# Side-chain changes in a minibinder against a TonB-dependent receptor plug domain

The surface covered by the binder combined exposed strands, neighbouring loops and one face of a helix, offering backbone groups for hydrogen bonding beside a mixture of aliphatic and polar side chains. It belonged to a TonB-dependent receptor plug domain-containing protein from *Hymenobacter* sp. APR13, of which the sequence used may be a single domain. All structures and binding outcomes were predicted, and none was tested experimentally.

Target sequence: MGPRQAPGTIQLSQDLVLLANQTIAVRDLKSIVVTSDQYAGAVRGRGVSSGAGNIVLTYKSAAREAAFPVVIQSAQELQLLRDLSAYWRSQQVTALVMD

Starting minibinder, 76 residues: MKELVITVRKYIDKDTGELYYIFSLTYKDDNKILFLAIYGVYSEDPLSKKEIKRIKKEAIKEFKEFLKANGVKLSQ

Predicted structure:
Amino acid sequence: MGPRQAPGTIQLSQDLVLLANQTIAVRDLKSIVVTSDQYAGAVRGRGVSSGAGNIVLTYKSAAREAAFPVVIQSAQELQLLRDLSAYWRSQQVTALVMD
Amino acid sequence: MKELVITVRKYIDKDTGELYYIFSLTYKDDNKILFLAIYGVYSEDPLSKKEIKRIKKEAIKEFKEFLKANGVKLSQ
């Protein structure tokens, strides 16, 4: 199964998420959950990981969520997401990376 | 050392045969890489070198705007 990626882009920092043309403050989010099949090309058991996954956001002010399909291309990118997740948790946002 | 890195890889969807190109951008600080952008482009045919270069330039421009919005000072 190949990765599925929504048209457009996602950009991530400690304080902001830019999704399509919408800027979302991390402080306005209830949770940020990253799932992935590790990163593209990672060896696991008898196979090779695709890196395909999702970034799912939920909002504090509404019973609403946004999901953005991604491909994580390297161990460095996955580690960056883990580092961002740790930062977001330190700022009282429910954040985790499930790989 | 502060560094902007872009990585481009081509993938083929085994089920549909569609090509998709993933452009990943990271901004590396000596302490940590804390900025990530992911751009996806679907194409029926392989993108030319010229098209890839154009998309890279556009992606870098947009990412620099995002870095600036986050307080990163990149150029004068």

In the starting model, the binder's third strand paired with the target strand bearing Ile10 and Leu12. Its first two strands met the region around target Gln73, and its helix lay over target Leu16 and Leu18. Each mutant was made from the incumbent, the best design up to that point, and compared with it.

## L36A

This mutant scored far below the starting design. Binder Leu36, in the third strand, had formed a backbone hydrogen bond with target Leu12 while resting against target Glu77, Leu80 and Leu81. Alanine can make the same backbone bond but fills much less space, so lost packing probably explained why no reliable complex was predicted.

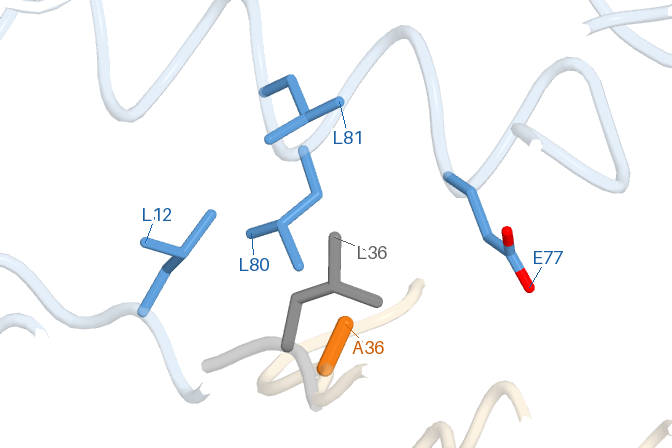
L36A beside Leu12, Glu77, Leu80 and Leu81, with the old side chain in gray, the new one in orange and target residues in blue. The close-ups each come from a single predicted structure, whose polar contacts are dashed; the text follows the consensus of the predictions, so the two can differ.

## F66T

Predicted affinity decreased sharply with F66T. From the binder's helix, Phe66 had covered target Gln11, Leu12, Ser13, Leu16 and Leu18. Threonine is small, partly polar and a poor helix former, and presumably could not cover this patch. The mutant's placement was uncertain.

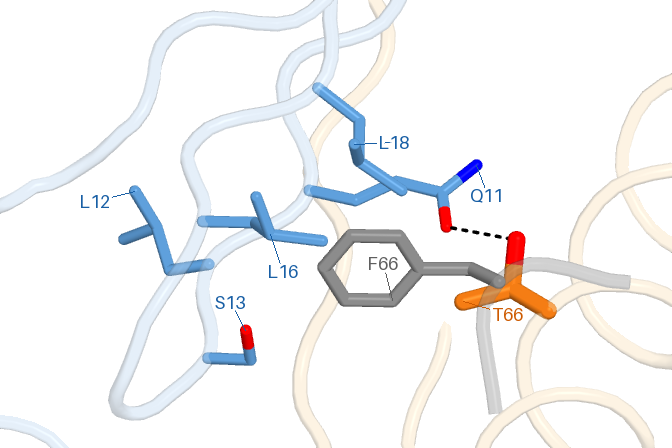
F66T with target Gln11, Leu12, Ser13, Leu16 and Leu18.

## A37L + F66I

The pair was predicted to bind far worse. Binder Ala37, in the third strand, had touched target Gln11, where leucine may have been too bulky. Isoleucine kept position 66 hydrophobic but lacked the flat ring. Without a dependable model, neither change could be singled out.

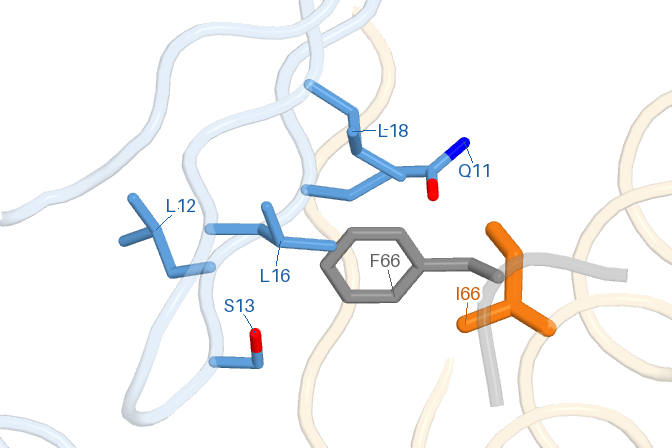
F66I against target Gln11, Leu12, Ser13, Leu16 and Leu18.

## L19I + D45K + P46D + E62Q

Together these changes scored far below the incumbent, with no settled binding mode. Binder Leu19, in the second strand, and the loop residues Asp45 and Pro46 had made no consistent target contact, and helical Glu62 had only grazed target Gln11. The contacts did not explain the loss.

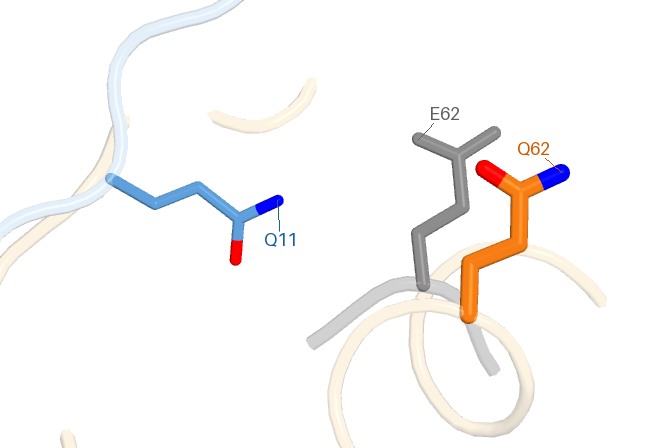
E62Q near target Gln11, with the mutant superimposed on the earlier design's pose.

## Y11R + L34F

This mutant was also predicted to bind far worse. Tyr11, in the binder's first strand, had lain against target Ala40, Val71 and Gln73 and hydrogen-bonded to Gln73; arginine made only glancing contacts. In the third strand, Phe34 added target Leu80 and Leu84 to the Asp83 contact of Leu34, and binder Lys28 gained a salt bridge to Asp83. Binder Tyr39 and Asn70 lost their packing against target Thr9 and Leu16, respectively. Removal of the tyrosine ring was a plausible cause, although it was not isolated.

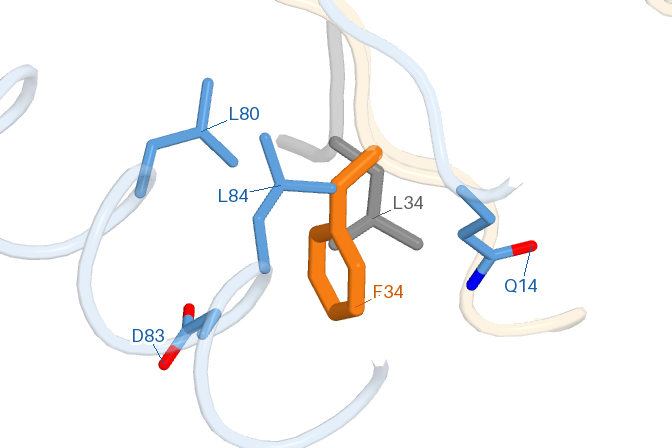
L34F among target Gln14, Leu80, Asp83 and Leu84.

## F66L

Leucine at binder position 66 brought a large decrease in predicted affinity and left the complex poorly defined. Because leucine is hydrophobic and well suited to helices, the result suggested that the patch around target Leu16 and Leu18 needed the size or flat shape of phenylalanine.

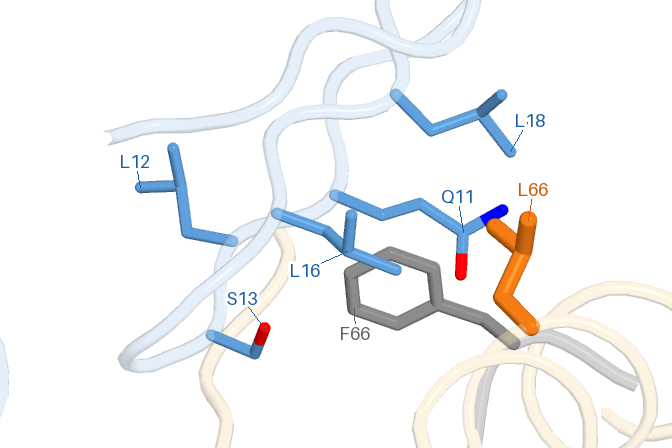
F66L overlaid on the earlier design's pose, with target Gln11, Leu12, Ser13, Leu16 and Leu18.

## D13V + K32E + L34M + F66Y

The combination scored far below the incumbent and gave no trustworthy pose. Binder strand residues Asp13 and Lys32 had lacked stable target contacts, while Leu34 had touched target Asp83. Tyrosine preserved the ring at position 66, but its hydroxyl may have been hard to accommodate near the target's leucines. The accompanying changes left that inference open.

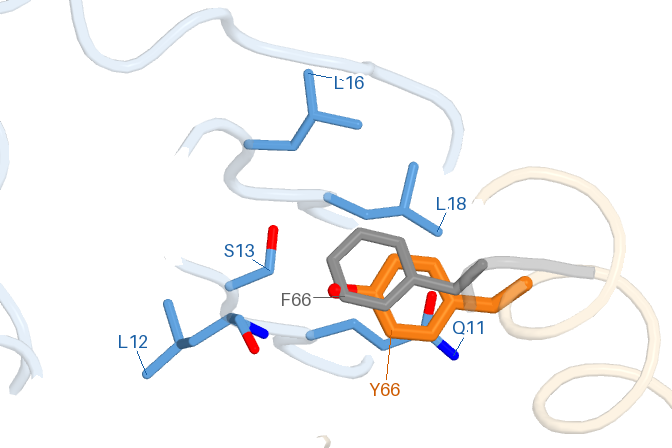
F66Y beside target Gln11, Leu12, Ser13, Leu16 and Leu18.

## I22L + L36M

These conservative changes were predicted to bind far worse, and the binder could not be placed reliably. Ile22, in its second strand, had contacted target Val71 and Gln73, with a backbone hydrogen bond to the latter. Leu36 had fitted against target Leu80 and Leu81. Both replacements remained hydrophobic, which pointed to side-chain shape at one or both sites.

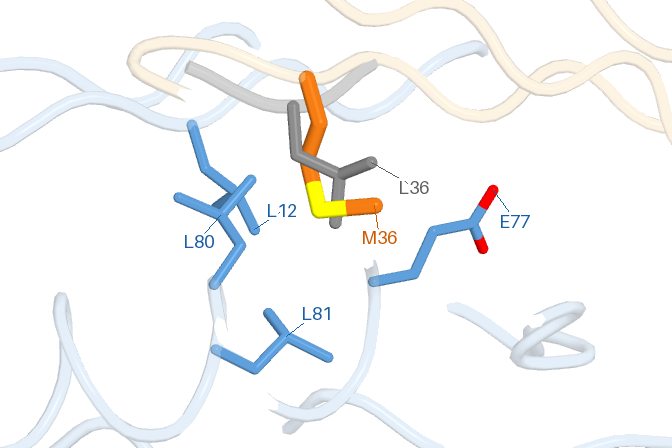
L36M with target Leu12, Glu77, Leu80 and Leu81.

## F63M

Predicted affinity fell steeply with F63M. Phe63, in the binder's helix, had only brushed target Gln11, so direct contacts hardly accounted for the loss of a defined complex. The ring may instead have supported the binder's own fold.

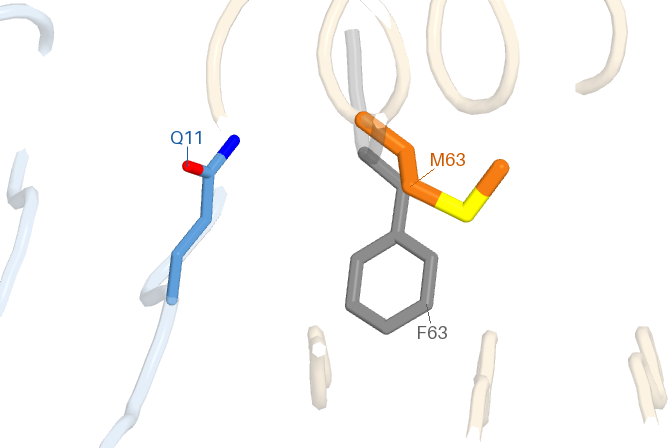
F63M near target Gln11.

## L36I + I38Y + Y39V + F66R

This mutant scored far below the incumbent. Besides Leu36 and Phe66, it altered the binder loop after the third strand. There Ile38 had paired its backbone with target Ile10 and touched Val70, while Tyr39 had contacted target Thr9 and hydrogen-bonded to Gln11. Arginine also brought charge to the leucine-rich patch under position 66. No credible pose emerged, and any of these changes could have contributed.

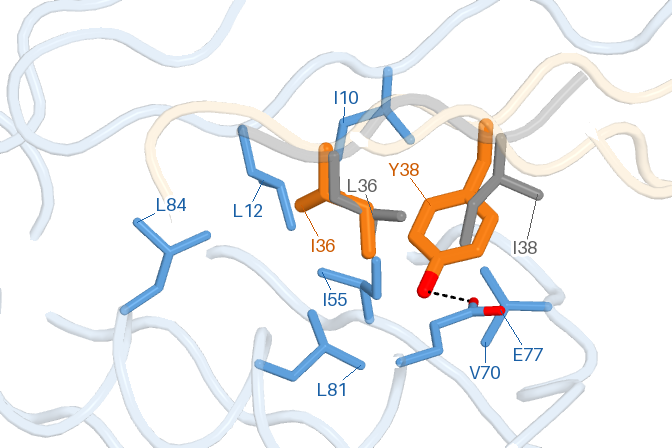
I38Y and L36I with target Ile10, Leu12, Ile55, Val70, Glu77, Leu81 and Leu84.

## D13E + L34F + F63W + N70D

Predicted binding was again far worse, with no well-defined complex. Asn70, in the binder's helix, had hydrogen-bonded to target Ser13 and touched Leu16; aspartate added charge and removed a side-chain donor. Tryptophan may have crowded position 63. Neither effect could be separated from the changes at Leu34, beside target Asp83, or at the non-contacting Asp13.

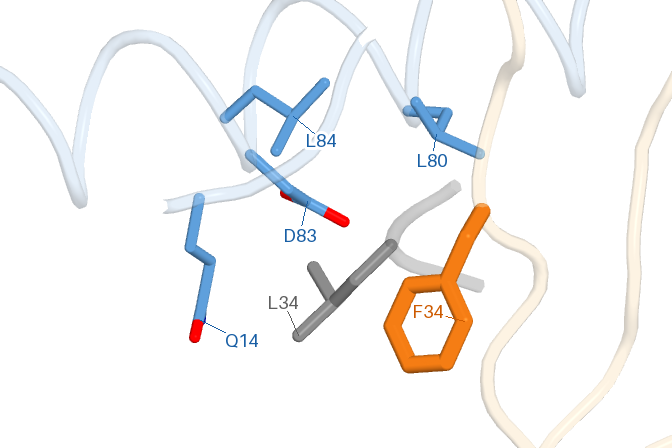
L34F superimposed on the earlier design's pose, near target Gln14, Leu80, Asp83 and Leu84.

## L34V

L34V scored above the starting design and became the incumbent. Whereas binder Leu34 had touched target Asp83, valine settled against Leu80 and Leu84, and binder Lys28 formed a salt bridge with Asp83. Valine favours strands, and its compact shape may have suited these leucines. The salt bridge alone was no guarantee, having also appeared in Y11R + L34F.

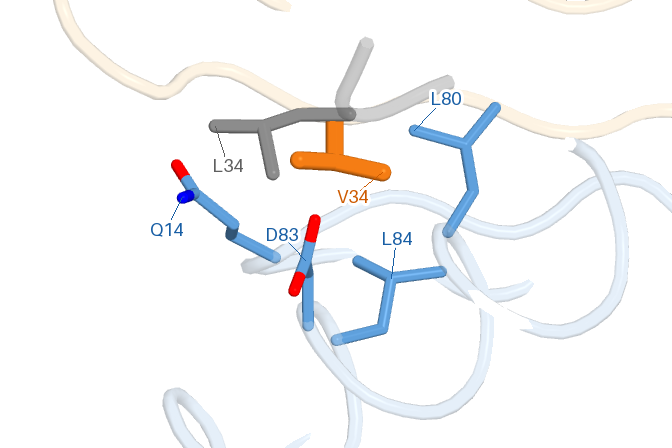
L34V among target Gln14, Leu80, Asp83 and Leu84.

## N70Q

Added to the L34V design, N70Q greatly decreased predicted affinity. Binder Asn70 had hydrogen-bonded to target Ser13. Glutamine carries the same amide on a longer arm, which may have fitted poorly, but the pose was too uncertain to show this.

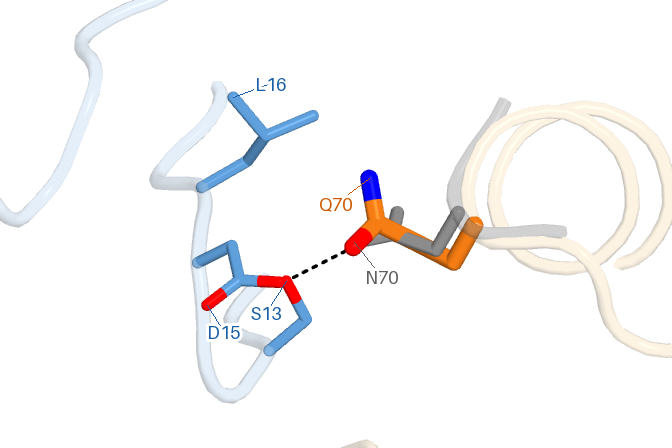
N70Q with target Ser13, Asp15 and Leu16.

## V34F + Y39P

This mutant was predicted to bind better and replaced the incumbent. Binder position 34 moved from target Leu80 and Leu84 to Ser13. Pro39 met target Pro7 and Phe68, whereas Tyr39 had engaged Thr9 and Gln11. Binder Phe35 gained contacts with target Leu12 and Val70, and binder Ile38 with target Gln5, although the Asn70 hydrogen bond to target Ser13 was lost.

The pattern suggested that the third strand had slipped by one residue, turning Phe35 toward the target's hydrophobic side chains. Proline may have encouraged this by constraining the loop, but neither change was tested alone. Phe34 had appeared in earlier low-scoring mutants, so its value could depend on context.

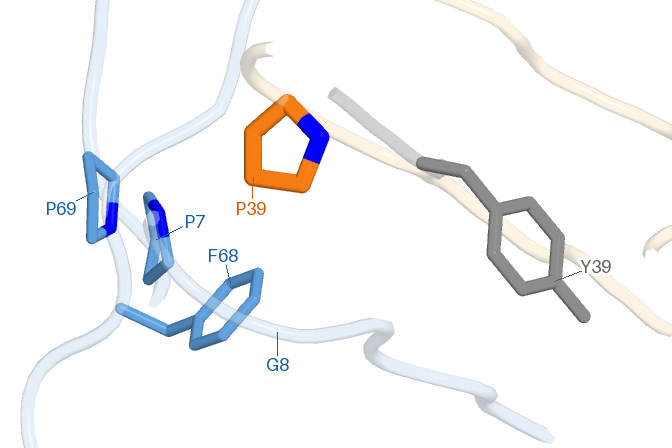
Y39P with target Pro7, Gly8, Phe68 and Pro69, the old binder being overlaid on the new pose.

## A37P + E62S

The pair scored far below the new incumbent and could not be positioned with confidence. Binder Ala37 had by now taken over the backbone pairing with target Ile10. Proline lacks an amide hydrogen and distorts strands, making it the likelier cause, since binder Glu62 had only skimmed target Thr9 and Gln11.

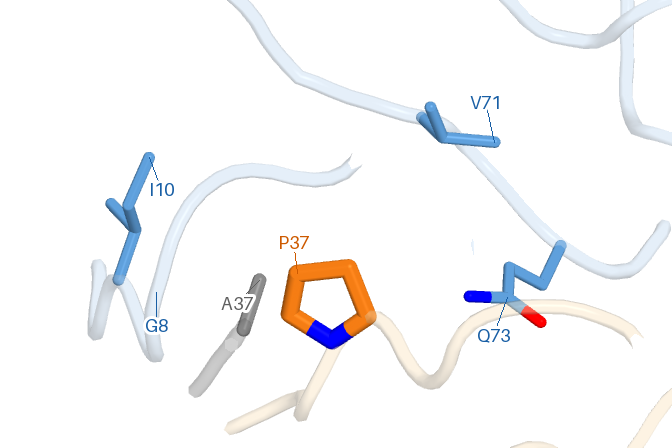
A37P near target Gly8, Ile10, Val71 and Gln73.

## L36K + S43T

Predicted affinity was essentially unchanged, and the incumbent was retained. Binder Leu36 now lay against target Thr9 and Gln11, and lysine kept the Gln11 contact. In the fourth strand, Thr43 met target Pro3 more fully than serine had, while binder Thr26 gained contact with target Glu77. The contrast with L36A was consistent with position 36 having turned from the target's leucines toward a polar surface.

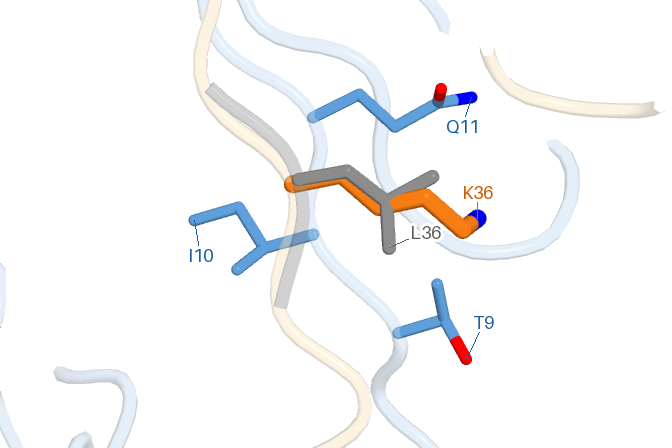
L36K beside target Thr9, Ile10 and Gln11.

## R9Y + I22M + I38S + Y42D

This mutant was predicted to bind far worse. Arg9, in the binder's first strand, had hydrogen-bonded to the backbone of target Ala40 and Gln73; tyrosine touched both but bonded only to Gln73. Met22 kept target Val71 but lost Gln73, as did the hydrogen bonds from binder Thr7 and Tyr11. Ser38 gave up target Gln5. Asp42, in the fourth strand, touched Gln5 but lost the backbone pairing and packing of Tyr42 with target Arg4, whose salt bridge to binder Glu18 also disappeared. A new hydrogen bond between binder Glu62 and target Thr9 evidently did not compensate.

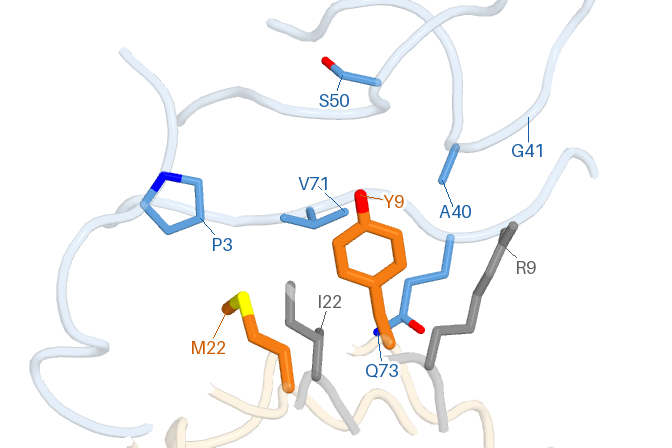
R9Y and I22M with target Pro3, Ala40, Gly41, Ser50, Val71 and Gln73.

## T7R + K28R + I33P + I38L

Predicted affinity increased, and this mutant became the incumbent. In the binder's first strand, Arg7 kept the contacts of threonine with target Gln73, adding a hydrogen bond to Ser74 and a salt bridge to Glu77. In the second, Arg28 preserved the salt bridge to target Asp83 and also lay against Leu80. Pro33 retained target Leu80 and Leu84 while exchanging Asp83 for Gln14, and position 38 moved from target Gln5 to Thr9.

Binder Tyr20 and Ile22 gained target Pro3, and binder Lys32 gained Gln14. Binder Asn31 lost its backbone bond to Gln14, and Phe35 left target Glu77 and Leu80. The long, positive arginines plausibly suited the acidic residues of the target helix, although no change could be credited individually.

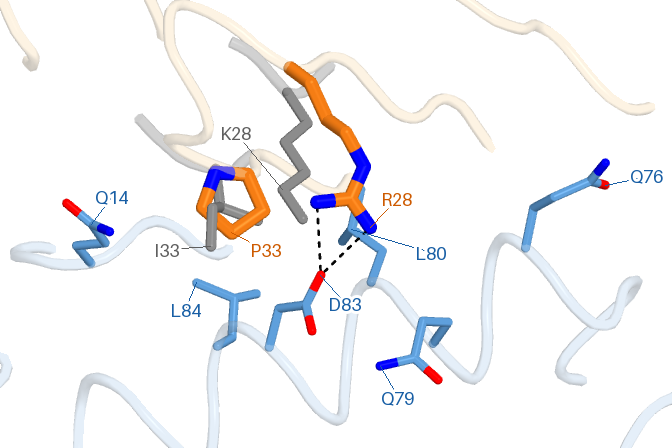
I33P and K28R with target Gln14, Gln76, Gln79, Leu80, Asp83 and Leu84.

## The resulting design

The best design carried T7R + K28R + I33P + L34F + I38L + Y39P. It scored far above the start and had a confidently predicted interface.

Final sequence: MKELVIRVRKYIDKDTGELYYIFSLTYRDDNKPFFLALPGVYSEDPLSKKEIKRIKKEAIKEFKEFLKANGVKLSQ

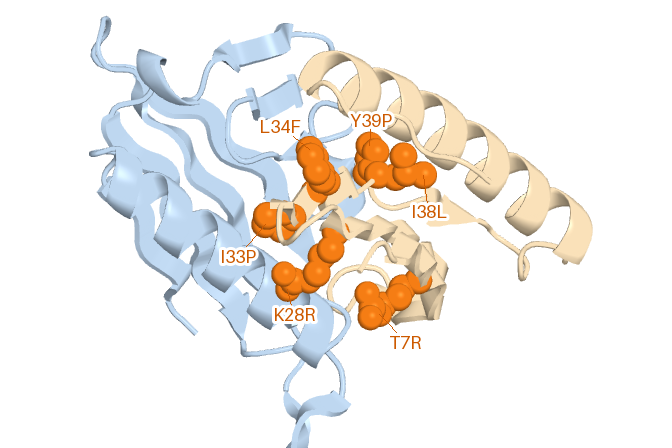
The whole final complex, with the target in pale blue, the binder in pale orange and side chains differing from the start as orange spheres.

## What the predictions favoured

The preferred binder paired its third strand with the target backbone, ultimately through Phe35 and Ala37 opposite target Leu12 and Ile10. Hydrophobic side chains covered the target helix, with Phe35 against Leu81 and Pro33 against Leu80 and Leu84. Arginines at binder positions 7 and 28 complemented target Glu77 and Asp83.

Around target Gln73, the favoured designs retained the hydrogen bonds of binder Arg9, Tyr11, Ile22 and Ser24, while binder Glu18 and Tyr42 held target Arg4. On the binder's helix, the predictions favoured Phe66 over target Leu16 and Leu18, Asn70 beside target Ser13, and Phe63 despite its marginal contact. Every mutant replacing any of these helix residues scored far lower.

The results argued against proline within the paired segment, although it was accommodated at the flanking positions 33 and 39. They also argued against shrinking the side chain facing target Leu81, which belonged first to Leu36 and later to Phe35. What a binder position needed therefore appeared to depend on how its strand aligned with the target.